# Mutations in a minibinder against a KTSC domain-containing protein

The target is a KTSC domain-containing protein, modelled with this sequence: MAFRDFAPFTSSSIQALRYDEGTQVLQVLFNNGGVYEYYGVPARMAEEFERSESKGVFLAANLKGHYRYSRV

The binder has 90 residues and starts as: SLKDDIREVTRLAAREAVEQKKEEVGGVLELPGNKRATASVEKKSPNLYVVEAAVYQKIGDGYLPPKNNKPIKEKSFTLTLKEVLAVANQ

Backbone model:
């Protein structure tokens, strides 16, 4: 795995976002320490996520319920 | 049926959560007719799981939802550990 960190951002709930294009895994680190992985996420979706104004809103609208995921 | 689709995606997510001992799993099942079933299975306590499941009509390639992407069917419920194990083994 070779995760790339998203550019710095401010969010009330999300501490960091990482993406591995080779595995298509998107990793979400929440401020409370929870870590979630989303699977089969295309690079263009990760790019749109990185450009989004609200990471929490984007995650809820575009990832949860659209891609397999688990809390790791 | 849409009810059967929700049951199957719930079974798959529940099986993964139990077998891999995960606190939360979100499952996806691709369906005929350009539809998709989803389920989240979240362990809230040792004997309490929350399930939220839905079926969506896919639009485009399914990467970005359309405005007002509402499910064509949805169901929310809770399960005990015994019930999760029963669902996982259906």
């Amino acid at each position: 795995m070779a995760f790339r960190d998203f550019a710095p951002f401010t969010s009330s709930s999300i501490q960091a976002l990482r993406y591995d294009e080779g595995t298509q895994v998107l990793q979400v680190l929440f401020n409370n320490g929870g870590v979630y992985e989303y699977y089969g996420v295309p690079a263009r979706m990760a790019e749109e996520f990185e450009r989004s104004e609200s990471k929490g809103v984007f995650l809820a609208a575009n990832l949860k319920g659209h891609y397999r995921y688990s809390r790791v | 049926s849409l009810k059967d689709d929700i049951r199957e995606v719930t079974r798959l997510a529940a099986r993964e959560a139990v077998e891999q001992k995960k606190e939360e799993v979100g499952g996806v099942l691709e369906l005929p007719g350009n539809k998709r079933a989803t389920a989240s299975v979240e362990k809230k306590s040792p004997n309490l799981y929350v399930v939220e499941a839905a079926v969506y009509q896919k639009i485009g390639d399914g990467y970005l939802p359309p405005k007002n992407n509402k499910p064509i069917k949805e169901k929310s419920f809770t399960l005990t550990l015994k019930e999760v194990l029963a669902v996982a083994n259906q």

The site spans a target strand (Tyr69 to Arg71), the preceding loop (Lys64 to Arg68) and a helical surface bearing Arg44, Met45 and Asn62. The binder pairs its first strand with that strand and lays a loop across the helices. All structures and effects described here are computed from a structural model and, though plausible, remain unverified by experiment. Each mutant is made from, and compared with, the best design so far.

## Tyr63 to Arg and Pro66 to Ala

In the binder's loop, Tyr63 rests on target Pro42 and Arg44, while Pro66 has no lasting contact. The calculation favors the mutant, and both mutations are kept. Arg63 only grazes target Met45, and Ala66 target Ala61, so the contacts do not explain the gain.

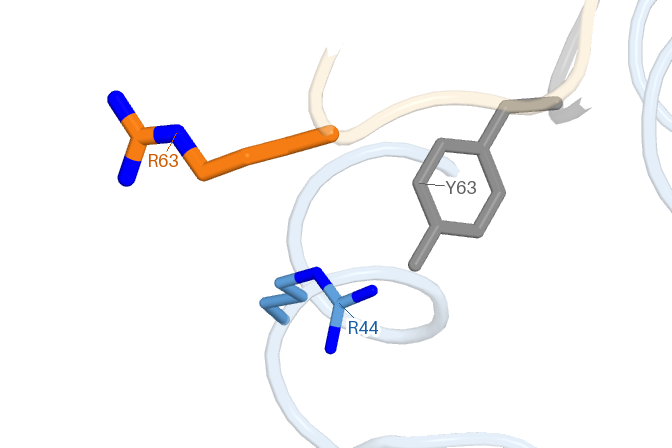
Tyr63 to Arg near target Arg44, with the earlier binder superposed on the new pose, the old side chain gray, the new orange and the target blue. Each close-up shows one of several predicted models, with close polar atoms joined by dashes; the text follows the consensus of the predictions, so the two can differ.

## Arg63 to Asp and Asn69 to Tyr

Binder Arg63 brushes target Met45, and Asn69, in the fourth strand, has no steady partner. Replacing them is expected to enhance affinity greatly, and both mutations are carried forward. Asp63 forms a salt bridge with target Arg44, while binder Tyr69, Val28 and Tyr56 gather against target His66. Exchanging repulsion for attraction and enclosing the histidine may both contribute.

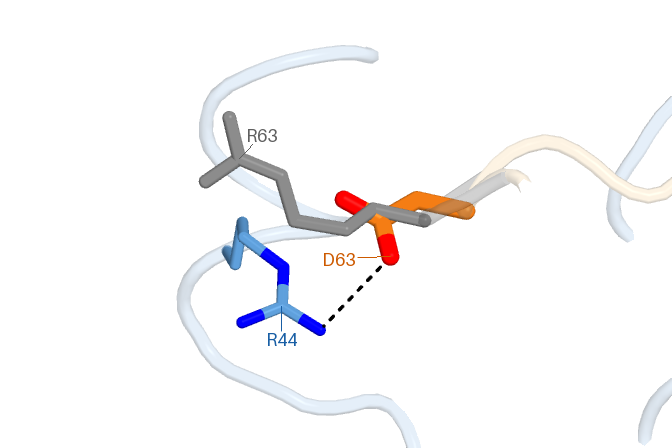
Arg63 to Asp beside target Arg44.

## Glu24 to Ile and Gly26 to Tyr

In the binder's first strand, Glu24 hydrogen-bonds to target Tyr36 and Tyr69, and Gly26 pairs with the backbone of target Tyr69. The mutant is strongly disfavored by the calculation. No reliable binding mode emerges, perhaps because hydrogen bonds are lost or the ring obstructs strand pairing.

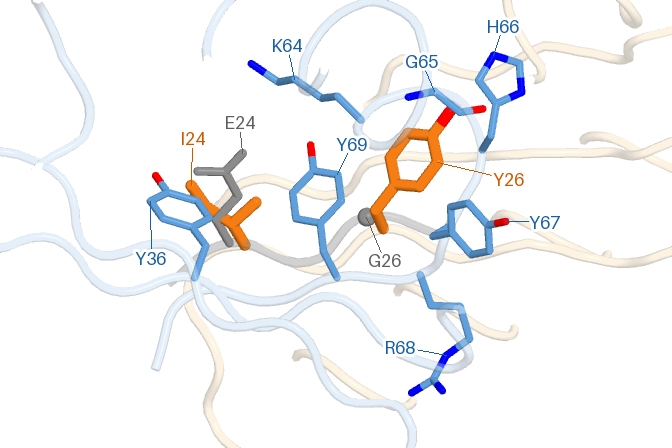
Glu24 to Ile and Gly26 to Tyr, with target Tyr36 and Lys64 through Tyr69.

## Glu24 to Phe and Leu64 to Lys

Binder Glu24 bonds to the two target tyrosines, while loop residue Leu64 nestles among target Met45, Glu48, Phe58 and Asn62. These mutations are predicted to destabilize the complex severely. Phe24 touches the tyrosines without hydrogen-bonding to them, and Lys64 retains only Glu48, forming a salt bridge that probably cannot repay these losses.

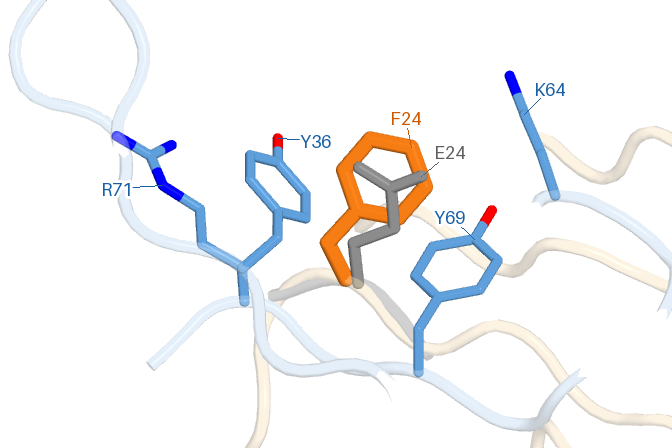
Glu24 to Phe among target Tyr36, Lys64, Tyr69 and Arg71.

## Glu24 to Tyr and Thr38 to Tyr

Glu24 engages target Tyr36 and Tyr69, and Thr38, in the binder's second strand, touches target Gly65. A large reduction in affinity is expected. Although Tyr38 gains a hydrogen bond to target Tyr69, Tyr24 loses those of the glutamate side chain, suggesting that ring packing replaces a carboxylate poorly here.

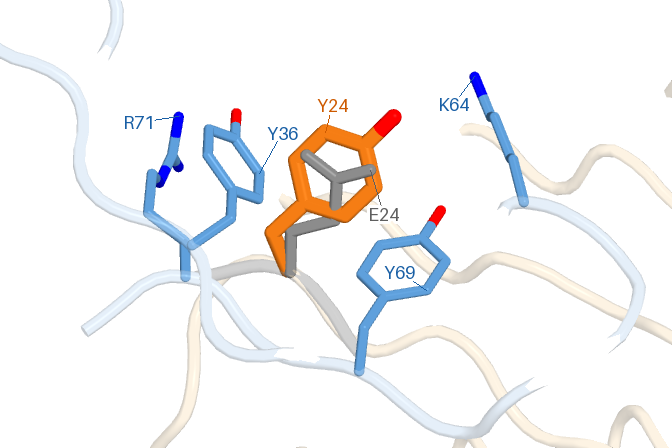
Glu24 to Tyr facing target Tyr36 and Tyr69.

## Lys22 to Asn and Gly26 to Thr

Binder loop residue Lys22 hydrogen-bonds to target Ser70, and Gly26 pairs with target Tyr69. The calculation heavily disfavors this mutant and cannot place it confidently. Even threonine may be too large where the strands meet, although the loss of lysine could contribute.

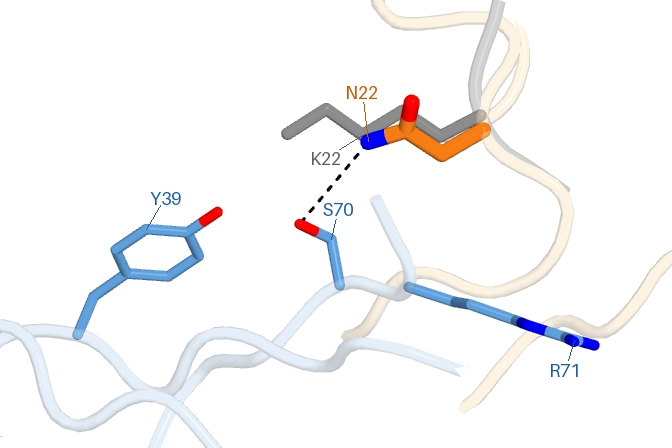
Lys22 to Asn near target Tyr39, Ser70 and Arg71.

## Gly26 to Tyr and Tyr56 to His

Gly26 bonds to the backbone of target Tyr69, while Tyr56, in the binder's third strand, leans on target His66. Marked destabilization is predicted. The arrangement becomes uncertain, plausibly through crowding at position 26, though the histidine's effect cannot be separated.

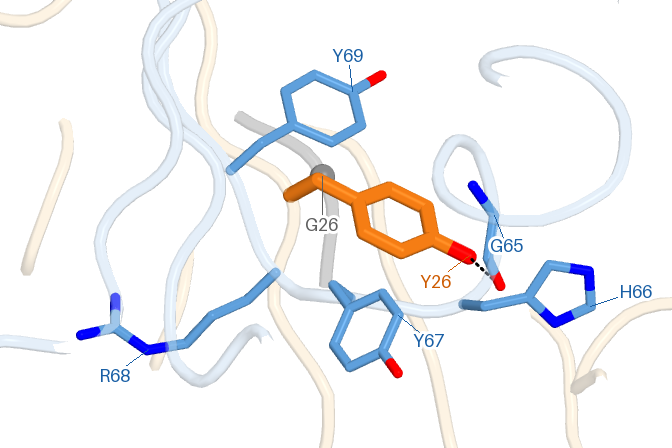
Gly26 to Tyr alongside target Gly65 through Tyr69.

## Ser40 to Asn and Tyr56 to Gln

Ser40, in the binder's second strand, skims target Tyr69, and Tyr56 contacts target His66. The mutations are expected to reduce affinity sharply. Each new amide hydrogen-bonds to its predecessor's partner, but binder Arg36 and Tyr69 lose contacts with His66. The new bonds apparently do not compensate for disturbing that cluster.

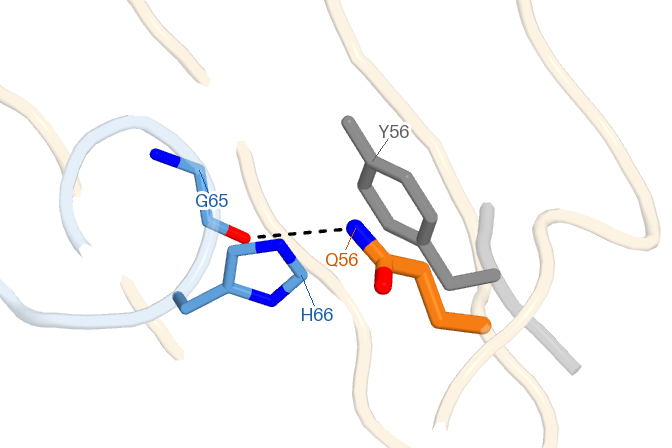
Tyr56 to Gln beside target Gly65 and His66.

## Gly26 to Thr and Asp63 to Tyr

Binder Gly26 pairs with target Tyr69, and Asp63 bridges to target Arg44. This combination is strongly disfavored by the calculation, which finds no dependable pose. Removing the charge precludes the salt bridge, and a branched side chain may disturb the paired strands.

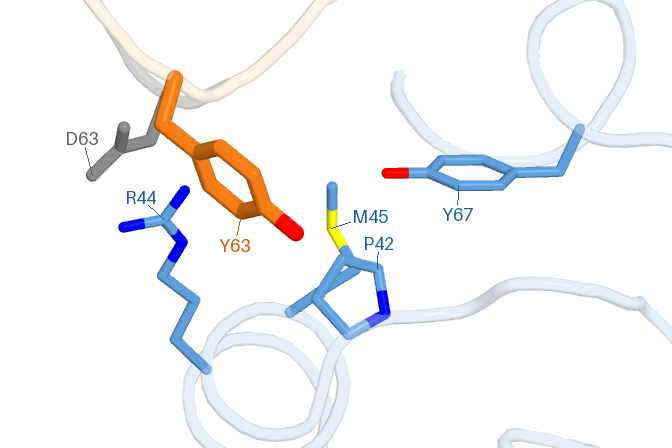
Asp63 to Tyr near target Pro42, Arg44 and Met45.

## Asp63 to Leu and Ala66 to Pro

Binder Asp63 pairs with target Arg44, while Ala66 touches target Ala61 and bonds through its backbone to target Asn62. Predicted affinity is essentially unchanged, and the mutations are not adopted. Leu63 lies against Arg44 and Met45, Pro66 against Ala61 and Asn62, and binder Glu24 gains a salt bridge to target Lys64. These gains may offset the lost bonds and reduced contact with target His66.

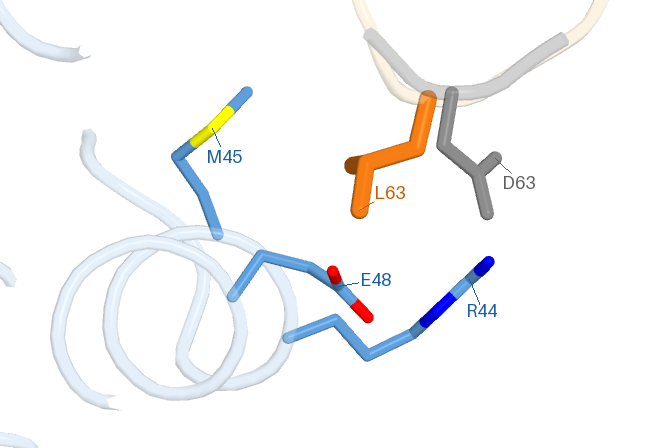
Asp63 to Leu with target Arg44, Met45 and Glu48.

## Gly26 to Trp and Pro65 to Gln

Gly26 meets the backbone of target Tyr69, and Pro65, in the binder's loop, sits against target Asn62 and His66. The complex is predicted to be far less stable. Its geometry is unresolved; the bulky indole, a looser loop or both could be responsible.

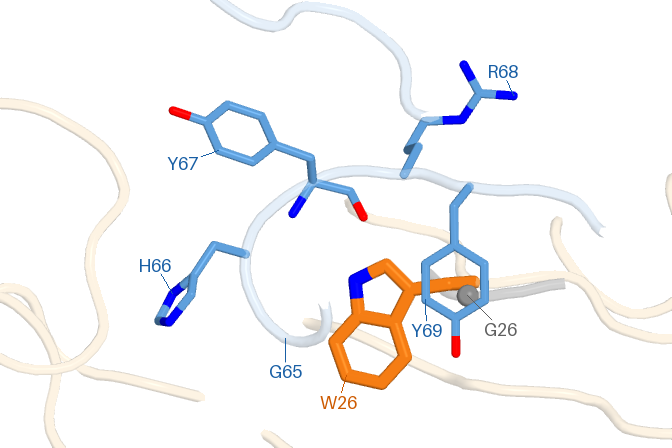
Gly26 to Trp beside target Gly65 through Tyr69.

## Glu16 to Tyr and Gly26 to Phe

Glu16, in the binder's first helix, forms a salt bridge with target Arg68, while Gly26 pairs with target Tyr69. Affinity is expected to fall steeply. No trustworthy placement results, consistent with a need for glycine at position 26, although a charge pair is also removed.

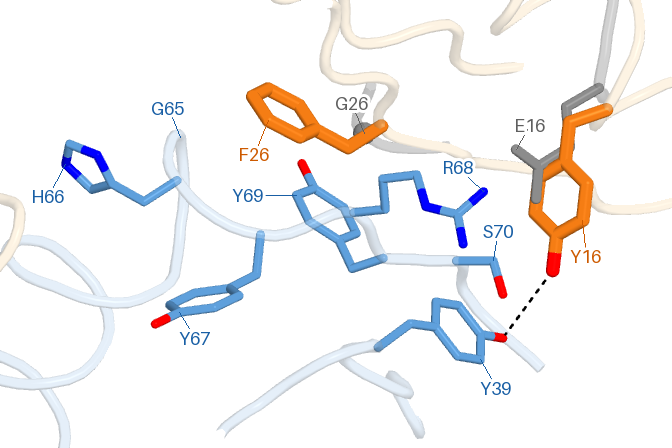
Glu16 to Tyr and Gly26 to Phe, with target Tyr39 and Gly65 through Ser70.

## Val28 to Trp and Leu64 to Ser

Val28, in the binder's first strand, contacts target His66, Tyr67 and Arg68, and Leu64 occupies the patch around target Met45 and Phe58. The calculation disfavors the mutant by a wide margin and leaves its pose in doubt. Tryptophan may crowd the target loop, while serine offers little nonpolar surface.

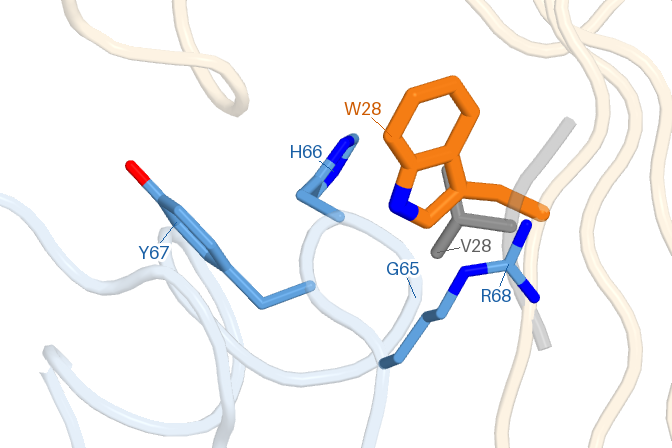
Val28 to Trp near target Gly65 through Arg68.

## Pro65 to Leu and Tyr69 to Leu

Binder Pro65 and Tyr69 both touch target His66, with the proline also reaching Asn62. The mutations are predicted to destabilize the complex greatly. Leu69 keeps its contact, but Leu65 shifts to target Met45 and binder Asp63 loses its salt bridge, suggesting that proline helps position the loop.

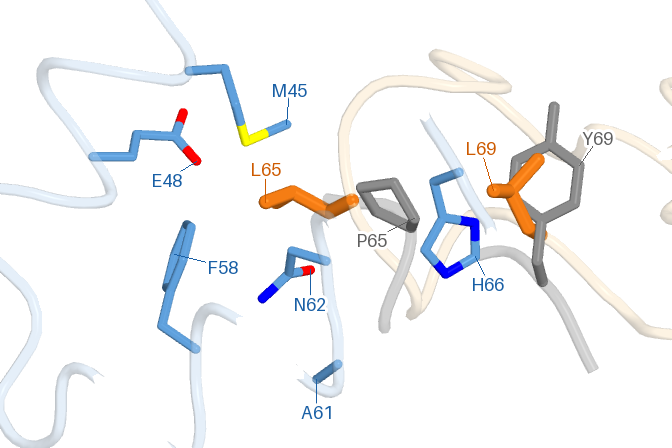
Pro65 to Leu and Tyr69 to Leu, with target Met45, Asn62 and His66.

## Val28 to Phe and Leu64 to Trp

Binder Val28 lies along target His66 through Arg68, and Leu64 against the target helices. Much lower affinity is expected. Phe28 preserves valine's partners, whereas Trp64 keeps target Met45 and Glu48 but loses Phe58 and Asn62, probably because it fits less well than leucine.

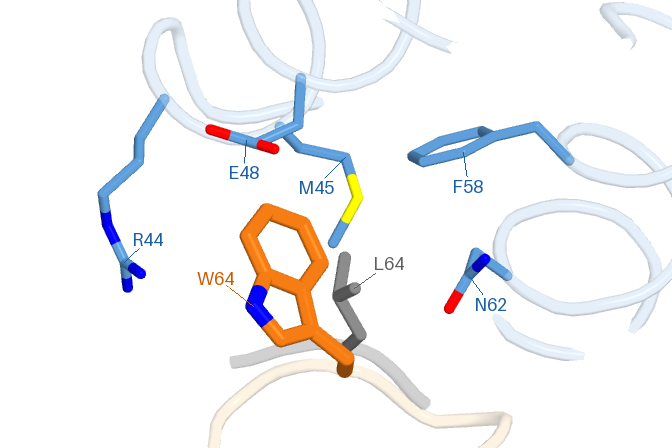
Leu64 to Trp among target Met45, Glu48, Phe58 and Asn62.

## Glu16 to Trp and Pro65 to Tyr

Binder Glu16 bridges to target Arg68, and Pro65 touches target Asn62 and His66. The calculation strongly disfavors the replacements. Trp16 spreads over target Tyr39 and Arg68 through Ser70, and Tyr65 hydrogen-bonds to target Asn62 and Gly65. Losing the salt bridge and contacts from binder Lys22, Tyr56 and Leu64 probably outweighs these additions.

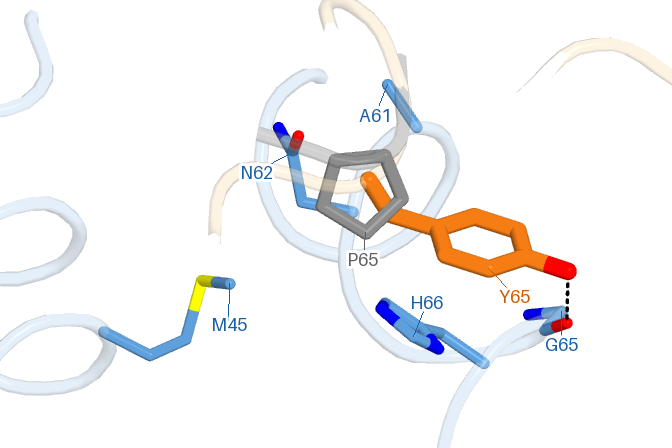
Pro65 to Tyr near target Asn62, Gly65 and His66.

## Lys22 to Thr and Val25 to Ile

Binder Lys22 hydrogen-bonds to target Ser70, while first-strand Val25 scarcely reaches target Tyr69 and Ser70. The mutations are expected to reduce affinity. Thr22 bonds instead to the backbone of target Arg71, and Ile25 contacts Ser70, apparently an inadequate substitute for the lysine's interaction.

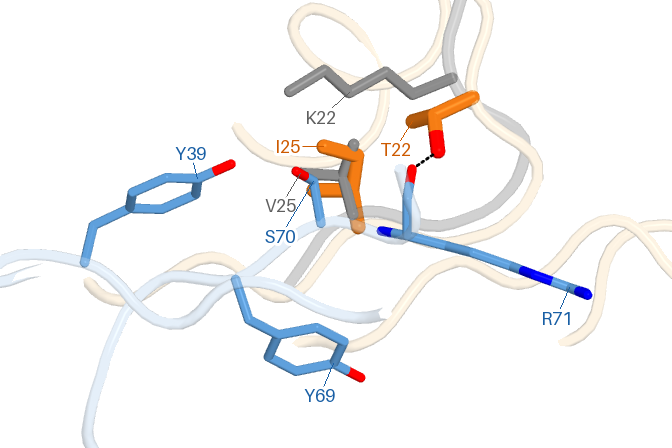
Lys22 to Thr and Val25 to Ile, with target Tyr69, Ser70 and Arg71.

## Arg36 to Ser and Thr38 to Leu

In the binder's second strand, Arg36 hydrogen-bonds to target His66 and Thr38 touches target Gly65. A large loss of complex stability is predicted. Ser36 makes no persistent contact, presumably being too short, and Leu38 still meets Gly65, though its bulk may also carry a cost.

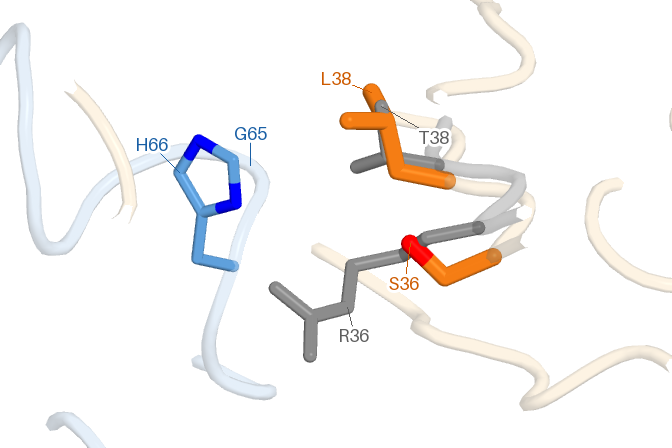
Arg36 to Ser and Thr38 to Leu beside target Gly65 and His66.

## Thr38 to Ser and Pro71 to Val

Binder Thr38 rests on target Gly65, while Pro71, in the fourth strand, has no steady target partner. The mutations are predicted to stabilize the complex, and both are kept. Neither position changes partners, so contacts leave the gain unexplained; valine may simply suit a strand better than proline.

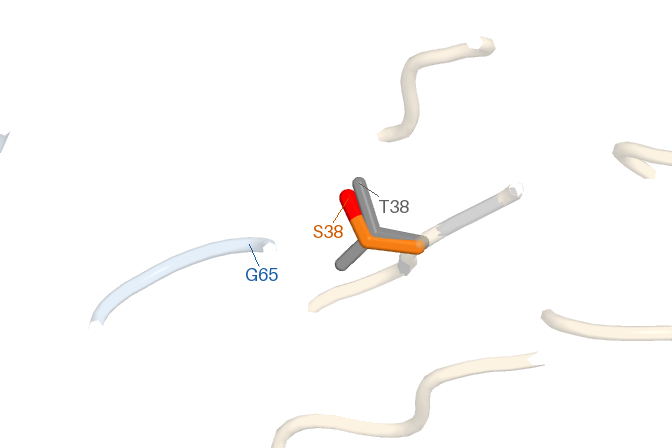
Thr38 to Ser beside target Gly65.

## The design with Ser38, Asp63, Ala66, Tyr69 and Val71

The best design overall, which the calculation strongly favors over the start, is: SLKDDIREVTRLAAREAVEQKKEEVGGVLELPGNKRASASVEKKSPNLYVVEAAVYQKIGDGDLPAKNYKVIKEKSFTLTLKEVLAVANQ

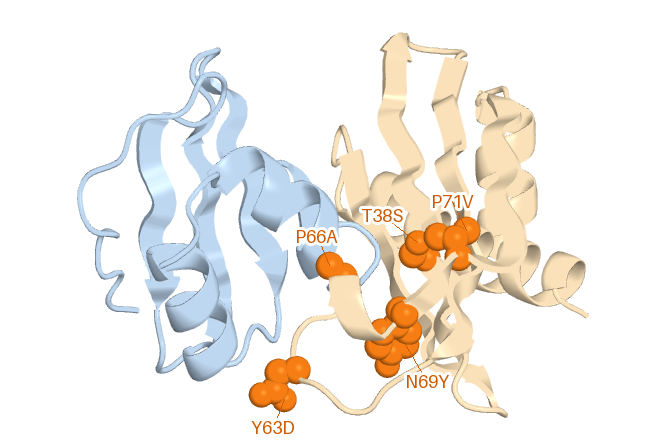
The final complex, with the target pale blue, the binder pale orange and side chains that differ from the start as orange spheres.

The predictions favor a binder strand with glycine at position 26 for backbone pairing and glutamate at 24 to hydrogen-bond with target Tyr36 and Tyr69. Binder Glu16 and Lys22 support this pairing through target Arg68 and Ser70. Around target Gly65 and His66, the preferred binder offers compact Val28 and Ser38, a long hydrogen-bond donor in Arg36, and the rings of Tyr56 and Tyr69.

Against the target helices, the predictions favor leucine at binder position 64 and proline at 65. Aspartate at 63 complements target Arg44, although leucine performs comparably alongside Pro66. Because mutations come in pairs, these individual preferences are inferences. The calculation disfavors designs that add a side chain at 26, remove the carboxylate at 24, place polar or oversized residues at 64, or gain new contacts at the expense of several established ones.